# Reading the interface of a helical minibinder

The starting design is a 67-residue minibinder that lays two helices against its target, a mycothiol-dependent maleylpyruvate isomerase metal-binding domain-containing protein from Actinomycetota.

Target sequence: MDADAVRDAITNERMSLCDLLEELDDAEWATPSLCAGWTVKDVVAHLTTTTRTTVLDMVAGMARARGDFHRMTDRRARTRARRSTPADLIAQLRGSATSPRRMPGSGPLDPLVDLLVHGQDIARPLHRDRPLPAGPAVAALTYVAGNRFYDAPARLADLHLVATDVDWTSGSGQEISGAAGDLLLIATGRPAGLAGLSGPGTDVLTARMQGPAPRPGR

Starting binder: MDPKEILDERMADMLEIVAEHGRRAAAPDAGSPASRAERARLEAKLYRMLHAFFRYYQENVGDEYRP

Co-folded model of the target and the binder:
């Protein structure tokens, strides 16, 4: 995807997510997300920080967390969630929909992947359909599959991933096939994606994923 | 040198720049165009250093630095 397409996809994901969030009641905002330890509200609060963190804030926060980015992120998300209403968070996310700002130190695709994955972290526990747009899904899968931030090369080793709803494949070995959304979840370490996947590689991946889901704050 | 020690040294370098930024923000000439321009330059330098920090971590330590 070129830079303009990435910016448009980020805007569209922020706006689309806001539309979903406006439908939620208080119980839904309090529902646990796929990010262990985070409610739906915590995930949304985290997403509002990505356009609001200065480089000075980032360096200071990292120093306080002794370099543990996930602990810093977790604290910021929980603090913002406690201090904001759902309406405040939606307004912040919608107000920054076209913002080119991203978390200091991140690359141009990181905000898109963050929105796509966390959009699933919200929608899946609420049993709400949120299909991934095809172009962004391909870009996100390609980026994540080779990215050690997600531990994806190790998790996906010796597996051949085949998307059934977009034109995307990765790797070699035992096949796993299914929707891009399910593949993106397992590539980012979320076991919830396994249920929709097929093929001999699913047993291998199930065994590799014995443990807690990844946490942004850890 | 251990990759985590390299990251600690890079964090220390970035903290020195944060301290310099803070000293300029507290100086009598903080409102001057020159002081504002220098603080903006330090912020841009911190952006580059932080990007390099996370890239080094991703390539050499492993797995969990994503904003």
């Amino acid at each position: 995807m070129d830079a303009d397409a990435v910016r448009d996809a980020i805007t569209n994901e922020r706006m689309s997510l806001c539309d979903l969030l406006e439908e939620l009641d208080d119980a839904e905002w309090a529902t646990p997300s796929l990010c262990a330890g985070w409610t739906v509200k915590d995930v949304v609060a985290h997403l509002t920080t990505t356009t609001r963190t200065t480089v000075l804030d980032m360096v200071a926060g990292m120093a306080r967390a002794r370099g543990d980015f996930h602990r810093m992120t977790d604290r910021r998300a929980r603090t913002r969630a406690r201090r904001s209403t759902p309406a405040d968070l939606i307004a912040q996310l919608r107000g920054s929909a076209t913002s080119p700002r991203r978390m200091p130190g991140s690359g141009p695709l990181d905000p898109l992947v963050d929105l796509l994955v966390h959009g699933q972290d919200i929608a899946r526990p609420l049993h709400r359909d949120r299909p991934l747009p095809a172009g962004p899904a391909v870009a996100a899968l390609t980026y994540v599959a080779g990215n050690r931030f997600y531990d994806a090369p190790a998790r996906l080793a010796d597996l051949h991933l085949v998307a059934t709803d977009v034109d995307w494949t990765s790797g070699s070995g035992q096949e796993i096939s299914g929707a891009a959304g399910d593949l993106l979840l397992i590539a980012t370490g979320r076991p919830a994606g396994l249920a929709g996947l097929s093929g001999p590689g699913t047993d291998v991946l199930t065994a590799r994923m014995q443990g807690p889901a990844p946490r942004p704050g850890r | 040198m251990d990759p985590k020690e390299i990251l600690d040294e890079r964090m220390a370098d970035m903290l020195e720049i944060v301290a310099e930024h803070g000293r300029r923000a507290a100086a009598p000439d903080a409102g001057s165009p020159a002081s504002r321009a220098e603080r903006a330059r330090l912020e841009a330098k911190l952006y580059r250093m932080l990007h390099a920090f996370f890239r080094y971590y991703q390539e050499n330590v492993g797995d969990e630095y994503r904003p």

The binder's first helix rests on a nonpolar helical face formed by target L56, V59, M62 and A63. Its second runs from target V55 past the loop at P104 and G105 toward R148. Every structure and outcome here is computed, and none comes from a binding experiment.

Each mutant is compared with the baseline, the best design so far. Residues belong to the binder unless marked as the target's.

## H51 to A and E64 to D

What do H to A at position 51 and E to D at position 64 do? They are predicted to be neutral, and the baseline stays. Alanine gives up a hydrogen bond to the backbone of target G105, which suggests that bond contributes little. E64 only grazes the target to begin with.

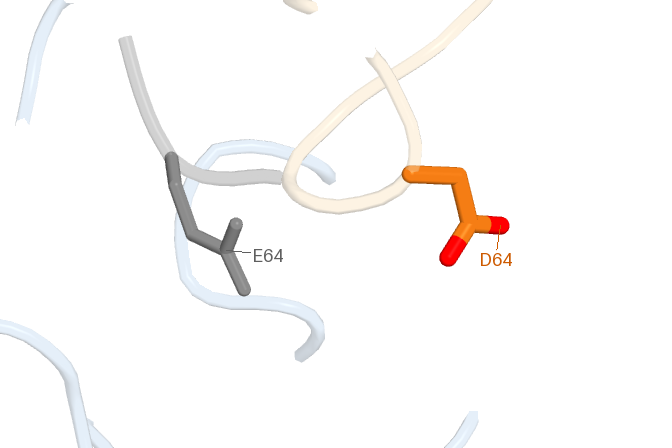
E to D at position 64, old binder overlaid on the new pose, with old side chains gray, new ones orange and target residues blue, though none is near enough to appear here. Throughout, dashed lines are the polar contacts of just the one model drawn; some don't hold up in repeat predictions, and the text doesn't count them.

## H21 to I and L50 to T

How about H to I at position 21 with L to T at position 50? This mutant is far less likely to bind, by the model. In the baseline, H21 meets target L56, and L50 meets target M58, P104 and G105. Small, polar threonine may suit that patch poorly, but the mutant cannot be placed reliably enough to tell.

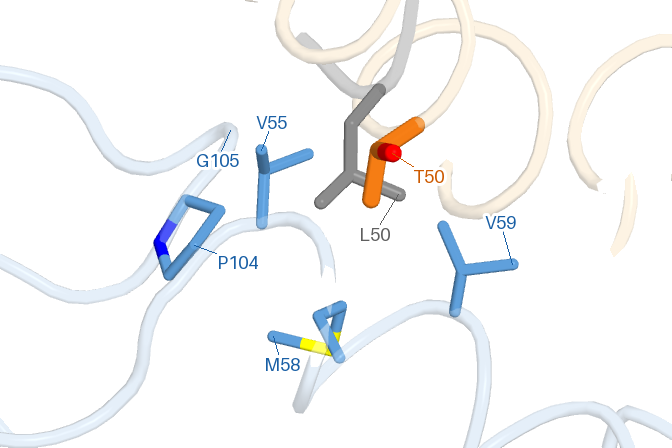
L to T at position 50, with target M58, P104 and G105.

## L50 to W and Y57 to W

What follows from L to W at position 50 and Y to W at position 57? Predicted affinity is much higher, and both edits enter the baseline.

W50 reaches target V55, V59 and M62 as well as M58 and P104, and hydrogen bonds to the backbone of target P104. W57 lies against target F69 and F149, where tyrosine has no lasting contact. The broad rings plausibly cover more nonpolar surface, though the pose also shifts and neither edit can take sole credit.

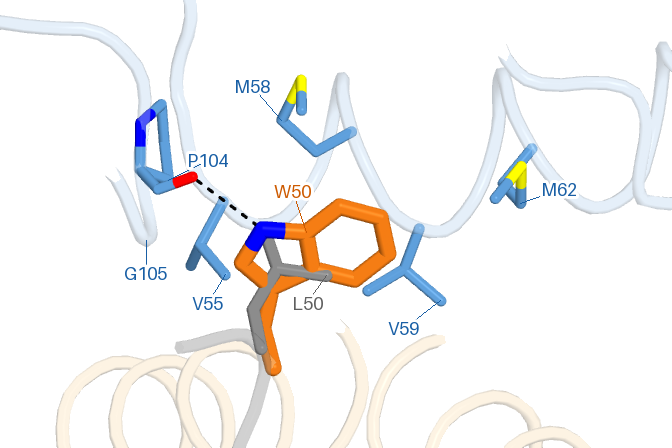
L to W at position 50, among target V55, M58, V59, M62 and P104.

## W50 to F and Y65 to S

Where do W to F at position 50 and Y to S at position 65 lead? They are predicted to diminish binding and are dropped. Phenylalanine keeps most of the packing but has no ring NH to donate to target P104, while serine loses touch with target G67. Either loss could matter.

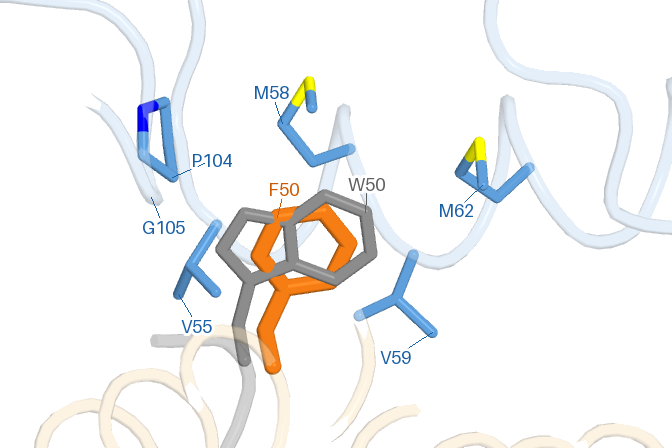
W to F at position 50, with target V55, M58, M62 and P104.

## H51 to A and Y65 to V

And H to A at position 51 with Y to V at position 65? Predicted affinity is about the same, so the baseline holds. Position 51 only brushes target G105 either way. Valine loses the contact with target G67, which therefore seems dispensable in this baseline.

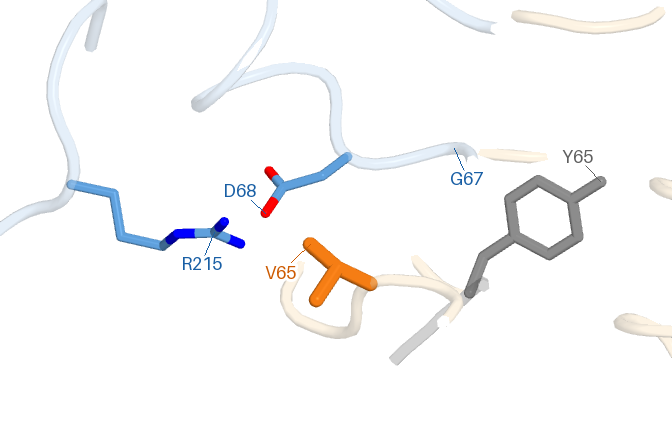
Y to V at position 65, with target G67, D68 and R215.

## M11 to R and L15 to A

How does the first helix take M to R at position 11 and L to A at position 15? The pair is predicted to destabilize the complex greatly. Arginine leaves target M62 for G67, and alanine scarcely reaches target V59, where leucine covers both V59 and A63. Lost hydrophobic packing is the likely cause.

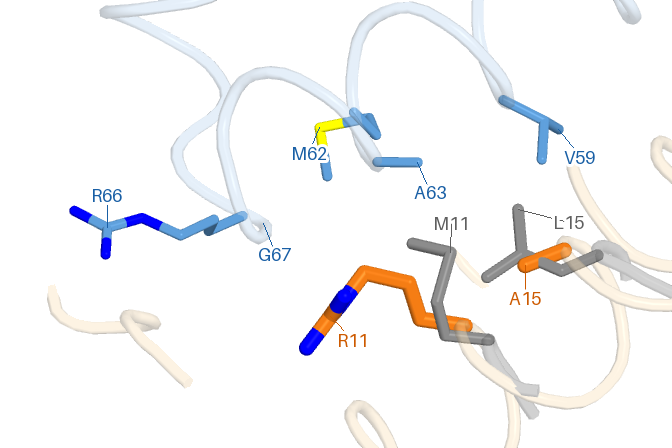
M to R at position 11 and L to A at position 15, with target V59, M62, A63 and G67.

## H21 to Y and R66 to L

What comes of H to Y at position 21 and R to L at position 66? Predicted affinity is lower. Tyrosine keeps histidine's contact with target L56, but leucine in the binder's tail cannot keep arginine's salt bridge to target D68. D63 also loses its pairing with target R218, so suspicion falls on the missing charge pairs.

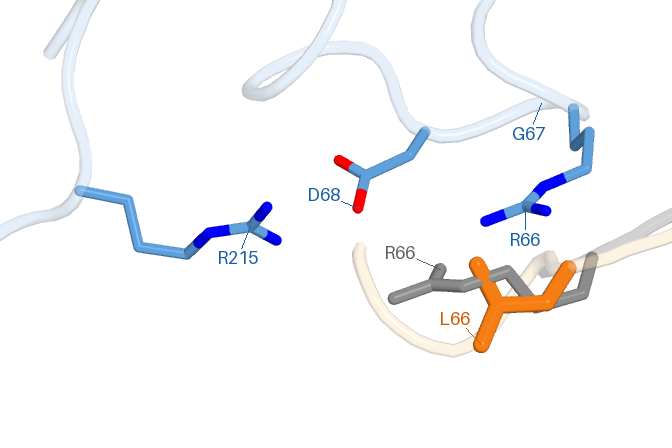
R to L at binder position 66, with target G67, D68 and R215.

## Q58 to V and G62 to Q

What happens with Q to V at position 58 and G to Q at position 62? They are predicted to boost binding, and this mutant becomes the baseline.

V58 retains the contact with target F149 and adds packing and a main-chain hydrogen bond to target R148. Q62 bonds to the backbone of that same arginine, whereas glycine makes no stable contact. Together they may fasten this end of the second helix.

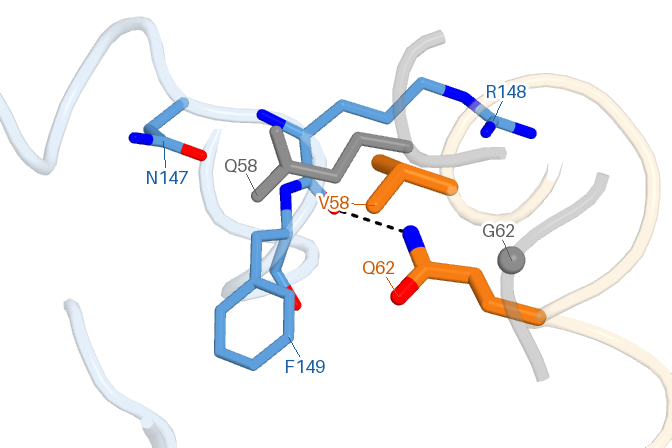
Q to V at position 58 and G to Q at position 62, with target N147, R148 and F149.

## Y47 to W and Y65 to W

What if Y goes to W at both positions 47 and 65? The result is predicted to be deleterious. W65 has the same neighbours as tyrosine, target G67 and D68. W47, however, loses the packing against target V55 and the hydrogen bond to the backbone of target G105, suggesting that tyrosine fits this spot better.

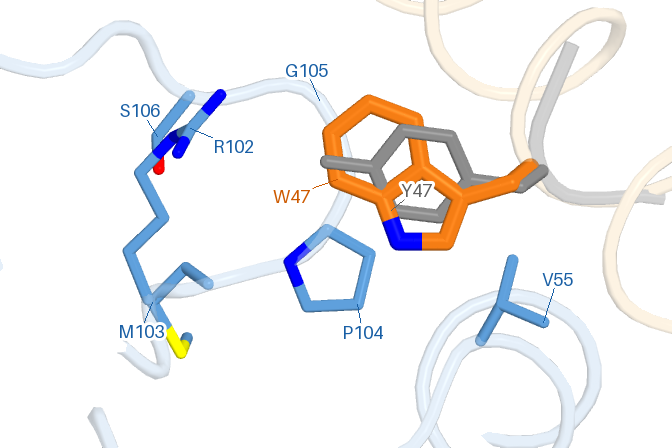
Y to W at position 47, with target V55, P104 and G105.

## Q62 to G and Y65 to S

How do Q to G at position 62 and Y to S at position 65 fare? By the model, the mutant is less likely to bind. The bond from position 62 to target R148 disappears, as does the ring's packing against target G67 and D68. Flexible glycine may also loosen the helix.

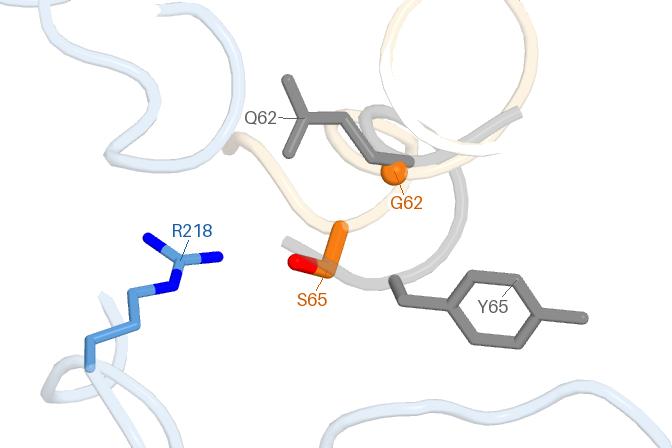
Q to G at position 62 and Y to S at position 65, old binder overlaid on the new pose, with target R218.

## E43 to G and Y65 to H

What should we expect from E to G at position 43 and Y to H at position 65? Predicted affinity is much lower. The contacts do not readily explain it: E43 hardly meets the target, and H65 gains hydrogen bonds to target D68 and R215, although R66 loses one to target F149. Perhaps glycine weakens the second helix.

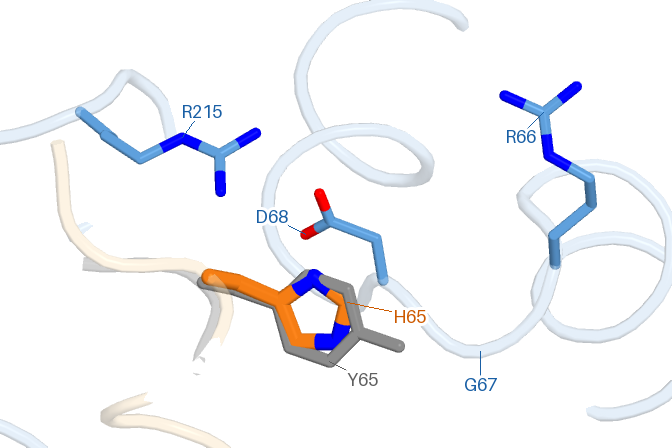
Y to H at position 65, with target G67, D68 and R215.

## V18 to R and Y65 to F

What is the effect of V to R at position 18 with Y to F at position 65? Predicted binding is essentially unchanged, and neither edit is kept. Arginine preserves valine's packing against target L56 and V59, probably through its long carbon stem. Phenylalanine still covers target G67 and D68. Both add hydrogen bonds without an evident net benefit.

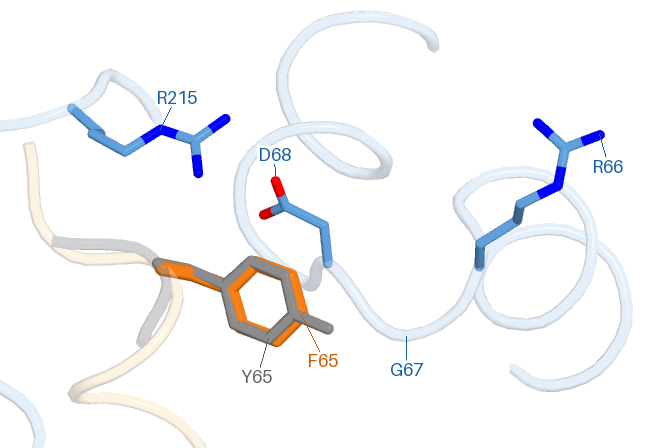
Y to F at position 65, with target G67, D68 and R215.

## M11 to W and H51 to Q

How does the complex respond to M to W at position 11 and H to Q at position 51? The edits are predicted to destabilize it severely. Glutamine stays against target G105, and W11 adds target V59 to its contacts. But L15 loses target V59 and A63, and F53 loses target M62, as if the bulky ring were displacing its neighbours.

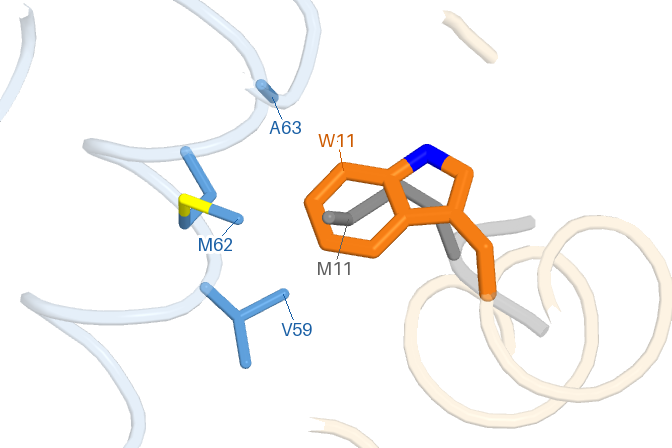
M to W at position 11, with target V59, M62 and A63.

## H21 to N and L46 to P

What about H to N at position 21 and L to P at position 46? They are predicted to be strongly deleterious, and no reliable bound arrangement emerges. In the baseline, H21 touches target L56, and L46 sits against target V55, L56 and V59. Proline lacks the backbone NH a helix needs, so it may disrupt both fold and packing.

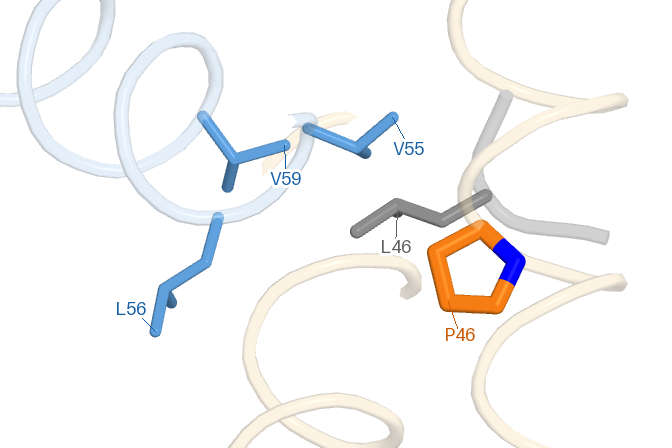
L to P at position 46, with target V55, L56 and V59.

## H51 to T and Y65 to F

Where do H to T at position 51 and Y to F at position 65 leave us? Predicted affinity holds roughly level, and the baseline stands. Threonine still meets target G105, and phenylalanine target G67 and D68, so the histidine ring and tyrosine hydroxyl appear unnecessary.

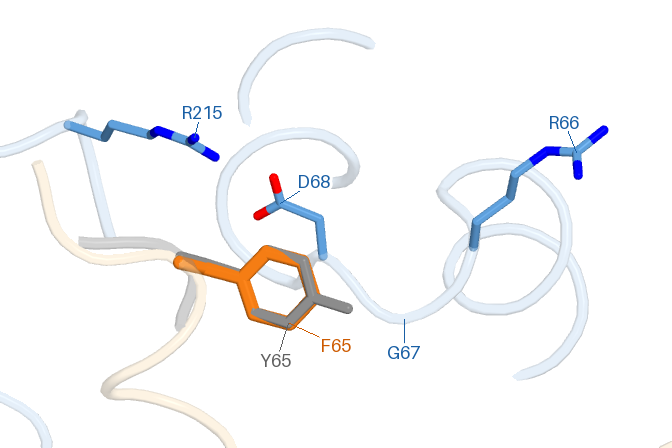
Y to F at position 65, beside target R66, G67, D68 and R215.

## G22 to R and Q62 to G

What results from G to R at position 22 and Q to G at position 62? The pair is predicted to diminish binding. Position 22 goes from no lasting contact to skimming target A60, while position 62 loses its bond to target R148. Both mutants that remove Q62 fall behind, which supports a role for it, though neither isolates it.

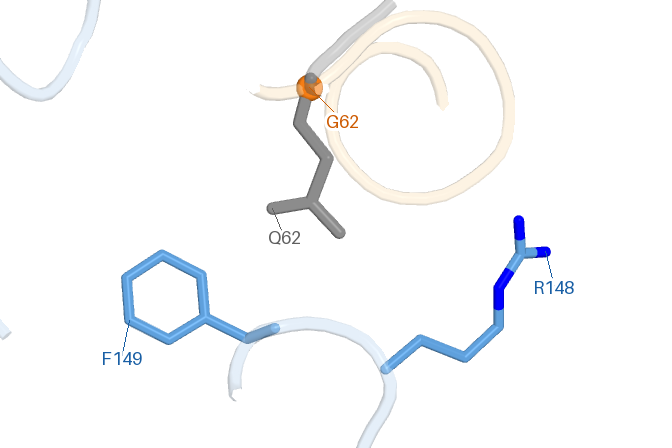
Q to G at position 62, with target R148 and F149.

## What this target wants from a binder

The best design overall carries W50, W57, V58 and Q62, and its predicted affinity is far higher than the starting design's.

Final binder: MDPKEILDERMADMLEIVAEHGRRAAAPDAGSPASRAERARLEAKLYRMWHAFFRYWVENVQDEYRP

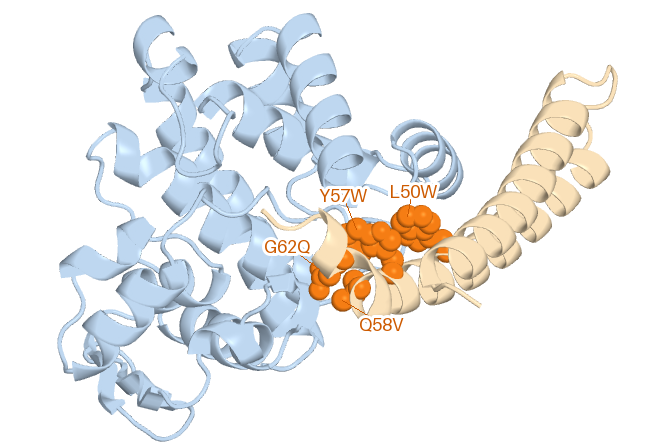
The final complex, with the target pale blue, the binder pale orange and side chains that differ from the start as orange spheres.

The predictions favor nonpolar side chains such as M11, L15 and L46 against the target helix from V55 to A63. They also favor aromatics that both pack and hydrogen bond to exposed backbone: Y47 to target G105, W50 to target P104 and W57 to target G67. Near target R148 and F149, the preferred pairing is a compact valine at position 58 with a hydrogen-bonding glutamine at 62. Arginine at 66 seems worth keeping, while position 51 is permissive, 18 can accept arginine and 65 phenylalanine.

With the caution that every edit is seen alongside another, the predictions argue against charge or extra bulk at position 11, smaller side chains at 15 and 50, tryptophan at 47, and glycine or proline within the second helix.